# Designing a minibinder against a Cyanobium carboxymuconolactone decarboxylase family protein

A tryptophan on a helix near the target's N-terminus is the landmark of this site, surrounded by leucines and phenylalanines, with histidines and tyrosines nearby. The target is a carboxymuconolactone decarboxylase family protein from an unclassified Cyanobium, possibly just one domain of it. All structures and outcomes here are computational predictions, presumably reasonable guesses but not measured results.

Target sequence: MHSPDLLAPFLNWWVTSKSSMSFGERQQELVILRIGCLYASDYVWKHHVLVAKEFGASDEEIEAVRMGRFEAFNGLERALLTLTEAMVEERTVSAELWSEYGSQLSAQQVVDLIGLVSQYVLFALTNNVLQVPIETSMPHVPGLTQP

Starting binder, 94 residues: NRKKELAEFYKKESEEYKKEAIELLKEYKKKGKGSDKERKKIKKDLQEAIDELTEFYDETENDDDISPSDKKDIFDPVRFYLAILIFSLKELNQ

The binder's third helix supplies most of the starting contacts, and its Phe80 rests against that tryptophan, target Trp14. Its second helix meets the target's C-terminal loop around Glu135, while its first touches target Pro4. Each round modifies the running best and is judged against it. Swapped residues always belong to the binder.

## Round 1: alanine in place of Pro68

Alanine in place of Pro68 is disfavored by the calculation. The proline lies in the third helix, against target Leu50 and Val51. The variant cannot be placed on the target with confidence, so its contacts are unknown. Proline may matter both as a nonpolar surface and as a backbone restraint, but that is an inference. The starting design remains the running best.

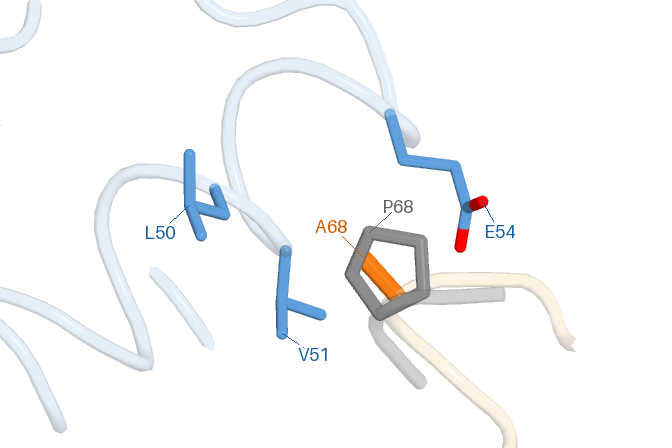
Alanine in place of Pro68 near target Leu50, Val51 and Glu54, with the old side chain gray, the new one orange and target residues blue. In every panel, a dashed line is a polar contact in that particular model; some don't hold up in repeat predictions, and the text doesn't count them.

## Round 2: glutamine in place of Glu61, threonine in place of Lys72, glutamate in place of Asp76

Together, these swaps are predicted to stabilize the complex greatly. In the third helix, Lys72 lies against target His48 and Val51, with its positive charge close to target Lys18. Threonine keeps the His48 contact and removes that repulsion.

Asp76 touches target Trp14 and Phe123 and hydrogen-bonds to Tyr43 and His48. Glutamate, one carbon longer, trades the Tyr43 bond for one to Tyr120 and also rests against that ring. In the second helix, residue 61 shifts from target Ser137 and Met138 to Glu135, where a neutral amide should be more comfortable than an acid.

Better charge matching and longer reach are plausible explanations, though no single swap can take the credit. All three enter the running best.

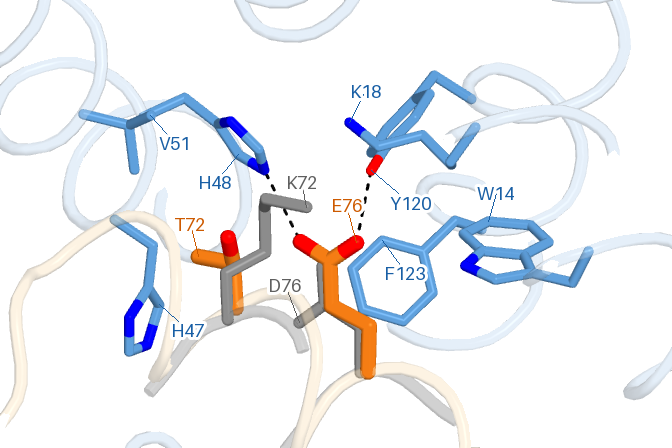
Glutamate in place of Asp76 and threonine in place of Lys72, with target Trp14, Lys18, His48 and Tyr120 among the surrounding residues.

## Round 3: glutamate in place of Asp58, alanine in place of Asn62

The calculation has no real preference between this pair and the running best. Both positions are in the second helix. Asp58 only grazes the target's loop, whereas glutamate reaches Glu135 and Thr136 and hydrogen-bonds to Thr136 and Ser137. Residue 62 just brushes target Ser137 either way. Hydrogen bonds to an exposed loop may merely replace bonds to water. Neither swap is kept.

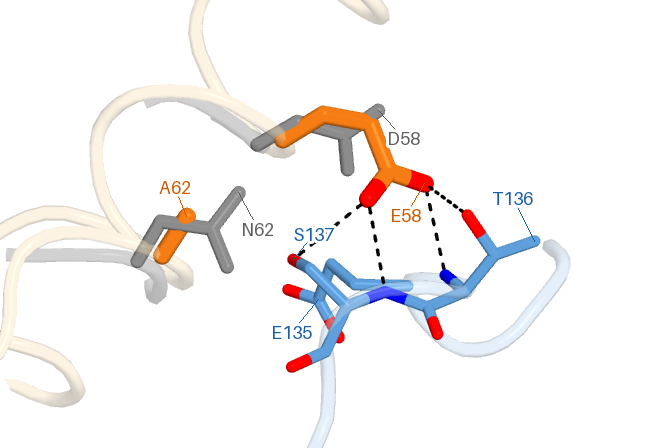
Glutamate in place of Asp58 and alanine in place of Asn62, beside target Glu135, Thr136 and Ser137.

## Round 4: leucine in place of Ser69, methionine in place of Arg79

Predicted stability is essentially unchanged by these third-helix swaps. Leucine gives up serine's side-chain hydrogen bond to target Glu54, keeps the backbone bond and the Phe55 contact, and adds Val51.

Arg79 lies along target Tyr43, Phe123, Asn127 and Val132. It also hydrogen-bonds to Asn127 and the backbone of Val132 and Pro133, and forms a salt bridge with Glu135. Methionine preserves only the packing. Either those polar interactions add little or the leucine compensates, and the running best stays as it is.

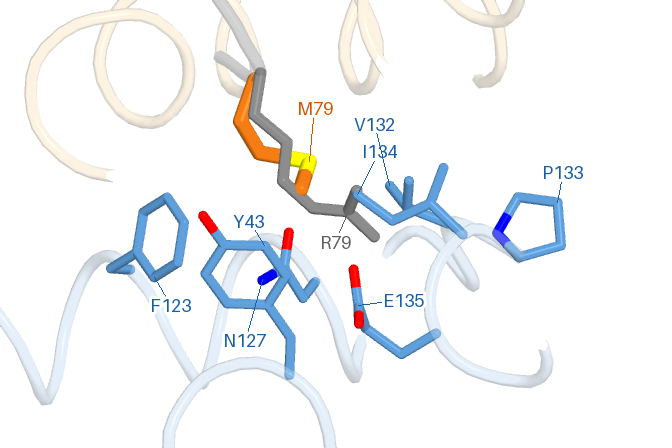
Methionine in place of Arg79, among target Tyr43, Phe123, Asn127, Val132 and Glu135.

## Round 5: tryptophan in place of Leu25, methionine in place of Phe75

This combination comes out about even in the calculation. Leu25, in the first helix, hardly reaches the target, while tryptophan spreads over its His2, Ser3, Pro4 and Leu7. Position 75, in the third helix, makes only glancing contact with either side chain. The target's N-terminus may be too mobile to reward extra coverage. Both swaps are dropped.

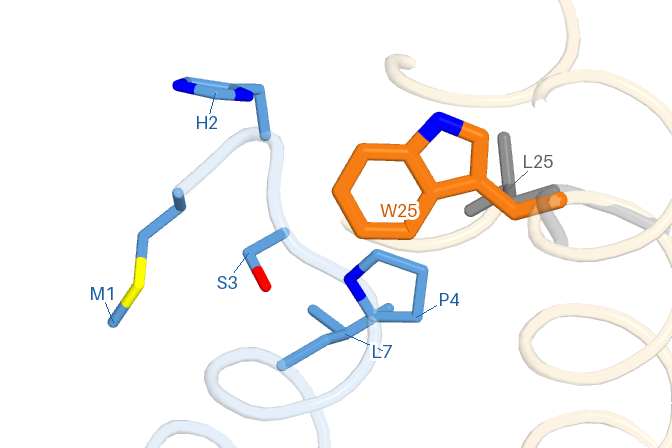
Tryptophan in place of Leu25, next to target Met1, His2, Ser3, Pro4 and Leu7.

## Round 6: valine in place of Leu25, valine in place of Phe80, methionine in place of Ile84

These three swaps are predicted to destabilize the complex. Phe80 fills a hydrophobic patch made of target Phe10, Leu11, Trp14, Phe123 and Thr126, of which valine reaches only Leu11 and Phe123. One turn along, methionine at 84 keeps target Leu7 but loses Met1, and Val25 touches Pro4. Losing the aromatic ring is the likeliest cause, although it is not tested alone. The running best is unchanged.

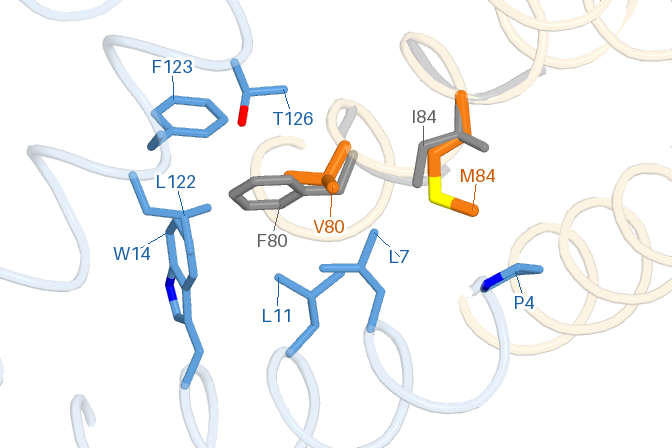
Valine in place of Phe80 and methionine in place of Ile84, facing target Leu7, Leu11, Trp14 and Phe123.

## Round 7: glutamine in place of Arg79

On its own, this swap is neither favored nor disfavored by the calculation. Glutamine still lies against target Tyr43, Phe123 and Val132, but loses arginine's hydrogen bonds and the Glu135 salt bridge. As with methionine, a fairly long side chain seems to be enough, which suggests packing matters more here than charge. Arginine stays.

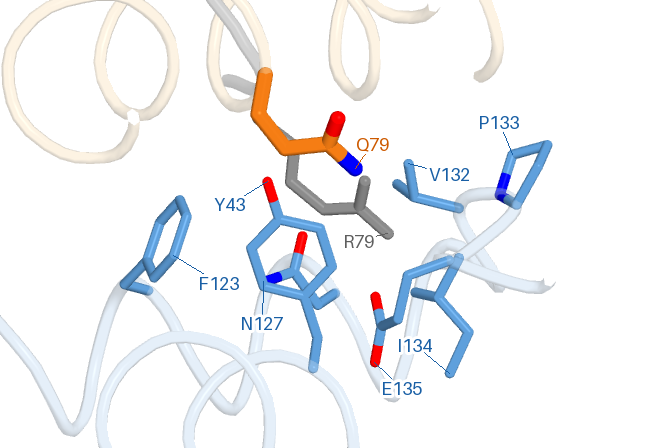
Glutamine in place of Arg79, near target Tyr43, Phe123, Val132 and Glu135.

## Round 8: alanine in place of Glu76

The calculation disfavors alanine at this position. It retains contact with target Trp14 but loses Tyr120 and Phe123, along with the hydrogen bonds to His48 and Tyr120. Binder Thr72 also slips off target His48. Glutamate probably suits this partly polar pocket because its carbons lie against aromatic rings while its carboxylate finds hydrogen-bond donors. Glu76 is retained.

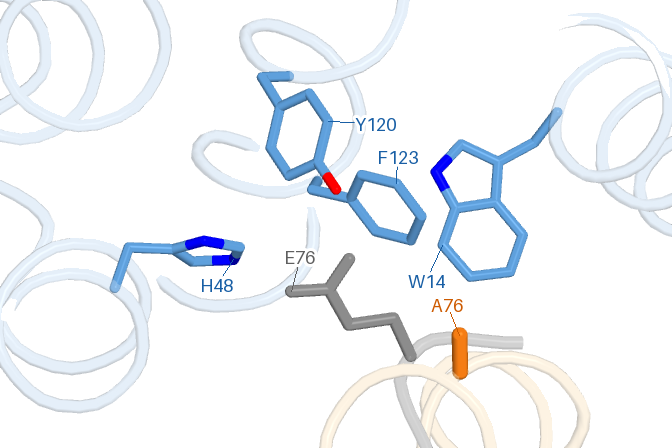
Alanine in place of Glu76, with target Trp14, His48, Tyr120 and Phe123.

## Round 9: threonine in place of Asn62, threonine in place of Pro77

No meaningful change in stability is predicted for the two threonines. Residue 62 still only skims target Ser137. Pro77, within the third helix, sits just at the edge of target Leu11, Trp14 and Val15, and threonine settles against Leu11. Both positions seem peripheral enough to accept a small polar side chain. Neither swap is carried forward.

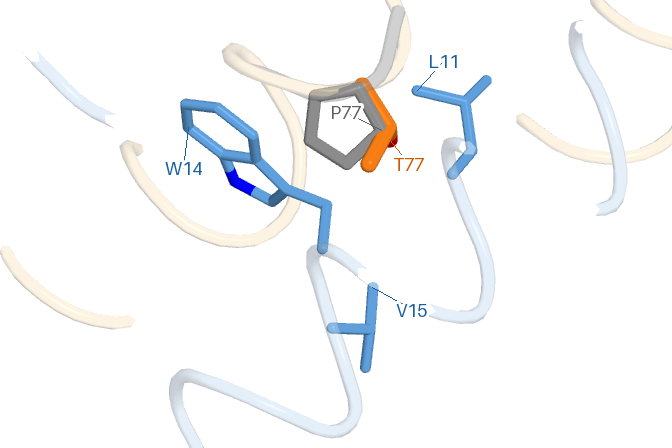
Threonine in place of Pro77, opposite target Leu11, Trp14 and Val15.

## Round 10: leucine in place of Tyr57

Leucine here is predicted to stabilize the complex. The second-helix tyrosine touches and hydrogen-bonds to target Tyr43 and Glu135, whereas leucine simply rests against Glu135. Elsewhere, binder Asp58 gains hydrogen bonds to target Thr136, and binder Lys26 forms a salt bridge with target Asp5. The smaller side chain may let the binder seat better, since its own contacts do not explain the gain. Leu57 joins the running best.

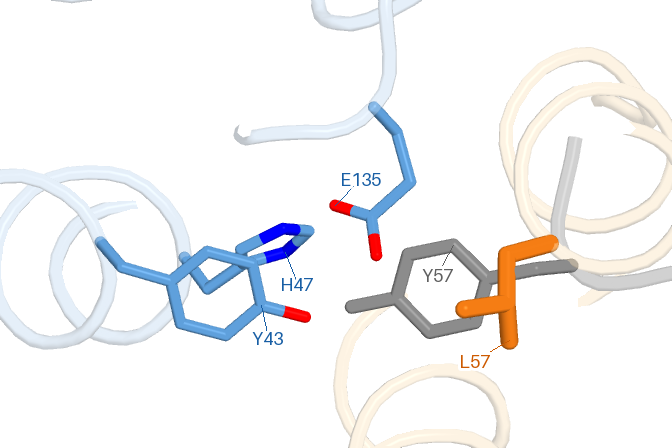
Leucine in place of Tyr57, near target Tyr43, His47 and Glu135.

## Round 11: lysine in place of Leu57

This swap is disfavored by the calculation. Lysine does form a salt bridge with target Glu135, but binder Asp58 loses its packing against Thr136 and the Lys26 bridge to target Asp5 disappears. Binder Arg79 already pairs with Glu135, so a second positive charge may crowd it while being costly to strip of water. Leucine stays.

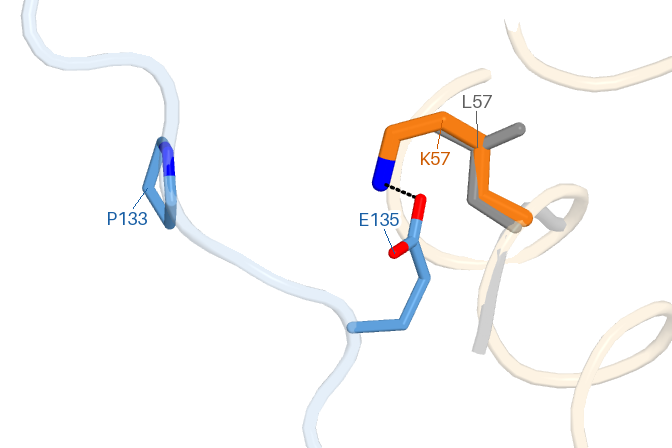
Lysine in place of Leu57, beside target Pro133 and Glu135.

## Round 12: glycine in place of Asn62, alanine in place of Pro68

A large destabilization is predicted for this pair. Glycine keeps a backbone hydrogen bond to target Ser137 but loses the packing there, and neighboring binder Gln61 leaves Ser137 and Met138. Ala68 still touches target Leu50 and Val51 and even adds a backbone bond to Glu54.

These contacts hardly account for so large a drop. Both swaps loosen the backbone, which may be the cost, and the result agrees with round 1 without isolating the proline. Both are discarded.

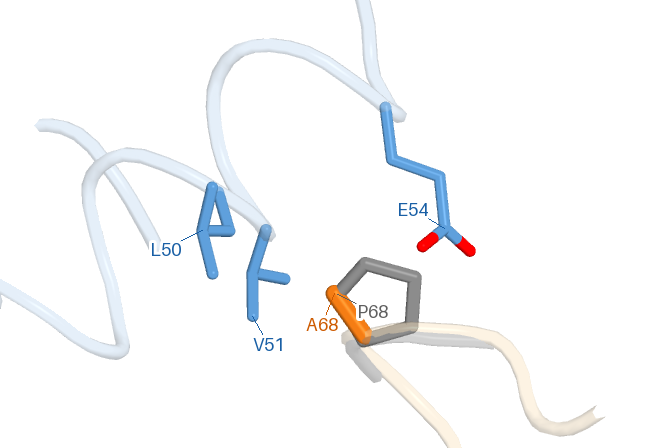
Alanine in place of Pro68, facing target Leu50, Val51 and Glu54.

## Round 13: methionine in place of Ser69, leucine in place of Ala83, serine in place of Glu91

The calculation strongly disfavors these third-helix swaps. Methionine loses serine's side-chain bond to target Glu54 while reaching Glu25 and Val51. Ala83 touches only target Leu130, but leucine also presses on Thr126, Asn127 and Val132. Position 91 has no consistent target contact either way.

Meanwhile, the binder's first helix loses contacts with target Pro4 and Asp5. Since leucine at 69 is tolerated in round 4, crowding at 83 is a reasonable but unproven suspect. The running best stands.

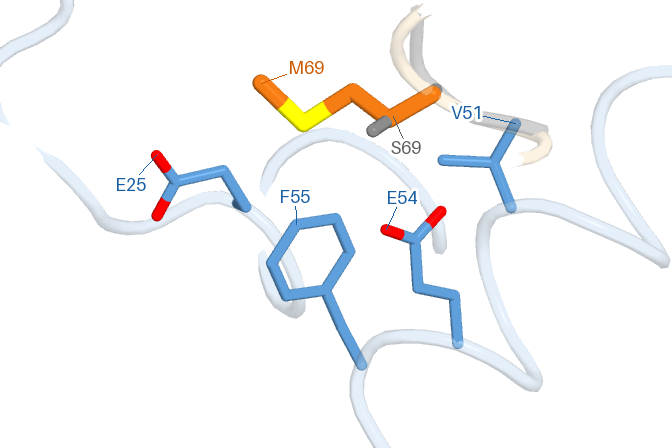
Methionine in place of Ser69, with target Glu25, Val51, Glu54 and Phe55.

## Round 14: glycine in place of Ala83, alanine in place of Phe87

Together these swaps are favored by the calculation. The original side chains, a turn apart on the third helix, both lean on target Leu130, and their replacements scarcely reach it. Binder Lys18, in the first helix, gains contact with target Leu11.

Less bulk near Leu130 may let the helices settle closer, consistent with round 13. Glycine usually weakens a helix, though, and either swap could be responsible. Both enter the running best.

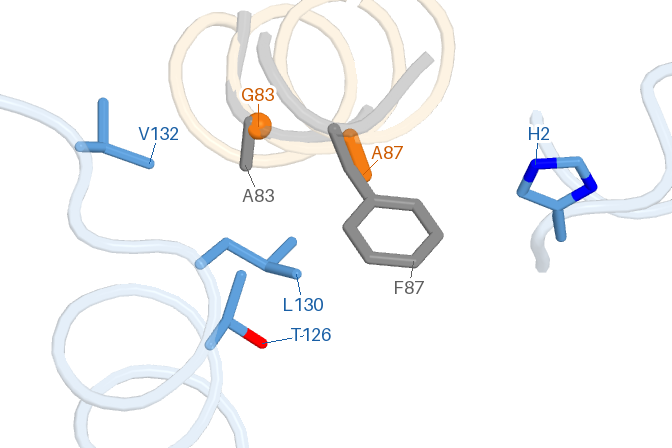
Glycine in place of Ala83 and alanine in place of Phe87, near target His2, Thr126, Leu130 and Val132.

## Round 15: alanine in place of Arg79

Trimming this side chain is predicted to destabilize the complex. Alanine touches only target Phe123, giving up Tyr43, Val132 and arginine's polar interactions. Binder Leu82 and Ile86 also lose target Val132. Methionine and glutamine lack the same polar interactions without a predicted penalty, albeit in an earlier design, so lost packing is the better explanation. Arg79 remains.

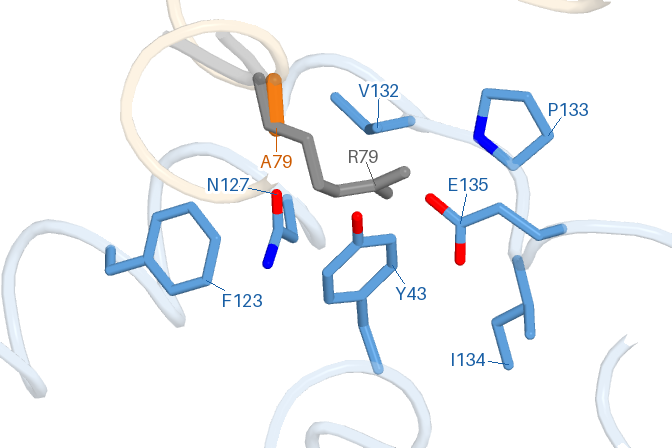
Alanine in place of Arg79, surrounded by target Tyr43, Phe123, Asn127, Val132 and Glu135.

## Round 16: phenylalanine in place of Tyr28

The calculation is indifferent to this first-helix swap. Neither ring makes lasting contact with the target, so removing the hydroxyl presumably leaves the interface alone. Tyrosine is kept.

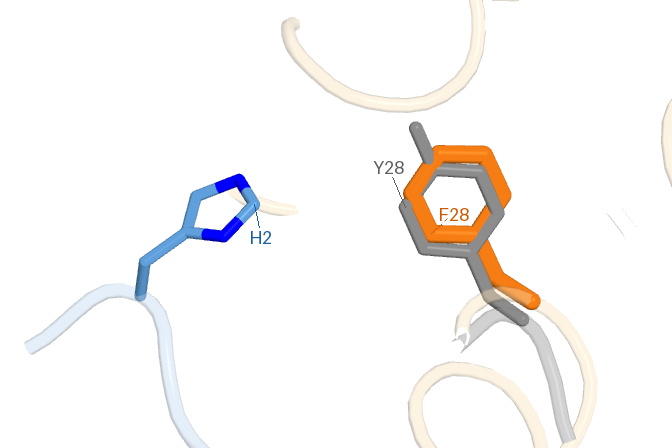
Phenylalanine in place of Tyr28, shown with target His2.

## Round 17: isoleucine in place of Phe75, glutamine in place of Pro77

The complex is predicted to be much less stable with this pair. Phe75 now lies against target His47 and Glu135, while isoleucine only grazes Tyr43 and Glu135. Binder Thr72 loses His47 too. Gln77 touches target Leu11, much as threonine does in round 9.

Methionine at 75 is tolerated in round 5, so an aromatic ring may not be essential, but a shorter, branched side chain could fit poorly. The glutamine may also contribute. Neither swap is kept.

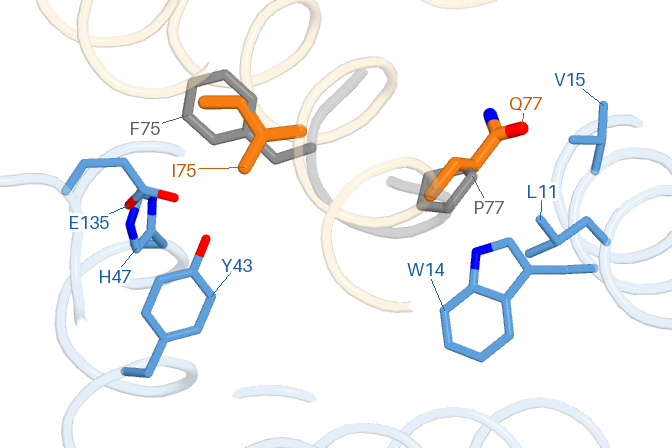
Isoleucine in place of Phe75 and glutamine in place of Pro77, with target Leu11, Trp14, Val15, Tyr43, His47 and Glu135.

## The resulting design

The overall best is the round 14 design, carrying Leu57, Gln61, Thr72, Glu76, Gly83 and Ala87. The calculation favors it strongly over the start and models its interface confidently.

Final sequence: NRKKELAEFYKKESEEYKKEAIELLKEYKKKGKGSDKERKKIKKDLQEAIDELTEFLDETQNDDDISPSDKTDIFEPVRFYLGILIASLKELNQ

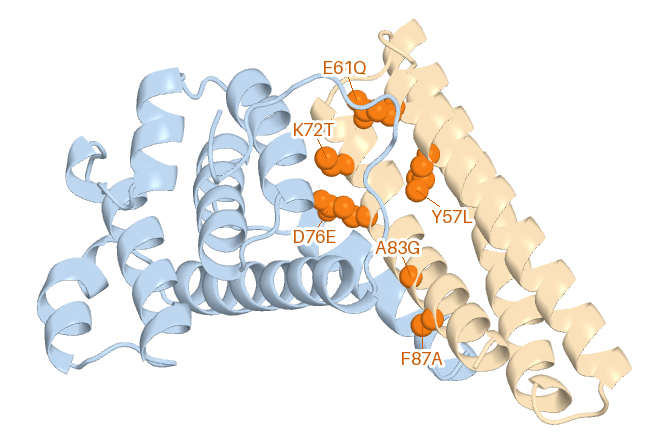
The final complex, with the target pale blue, the binder pale orange and side chains that differ from the start as orange spheres.

## What this target wants from a binder

The predictions favor an interface carried by the binder's third helix. Phe80 covers the hydrophobic patch around target Trp14 and Phe123, and Glu76 reaches target His48 and Tyr120. Position 79 needs enough length to lie along target Tyr43 and Val132, though apparently no charge. Pro68 against target Leu50 and Val51, and Phe75 against target His47, also look worth keeping.

Near target Lys18, the favored design has neutral Thr72, with Asp73 and Glu76 forming salt bridges to the lysine. Beside target Glu135 it has uncharged Leu57 and Gln61, and opposite target Leu130 it has small residues at 83 and 87.

The predictions argue against alanine at 68, 76 or 79 and lysine at 57. Less certainly, because these swaps come in groups, they argue against a small residue at 80, bulk at 83, glycine at 62, and isoleucine at 75 paired with glutamine at 77. Extra contacts with the target's N-terminus or exposed loop bring no predicted gain in rounds 3 and 5, so a good fit in the central patch appears to matter more.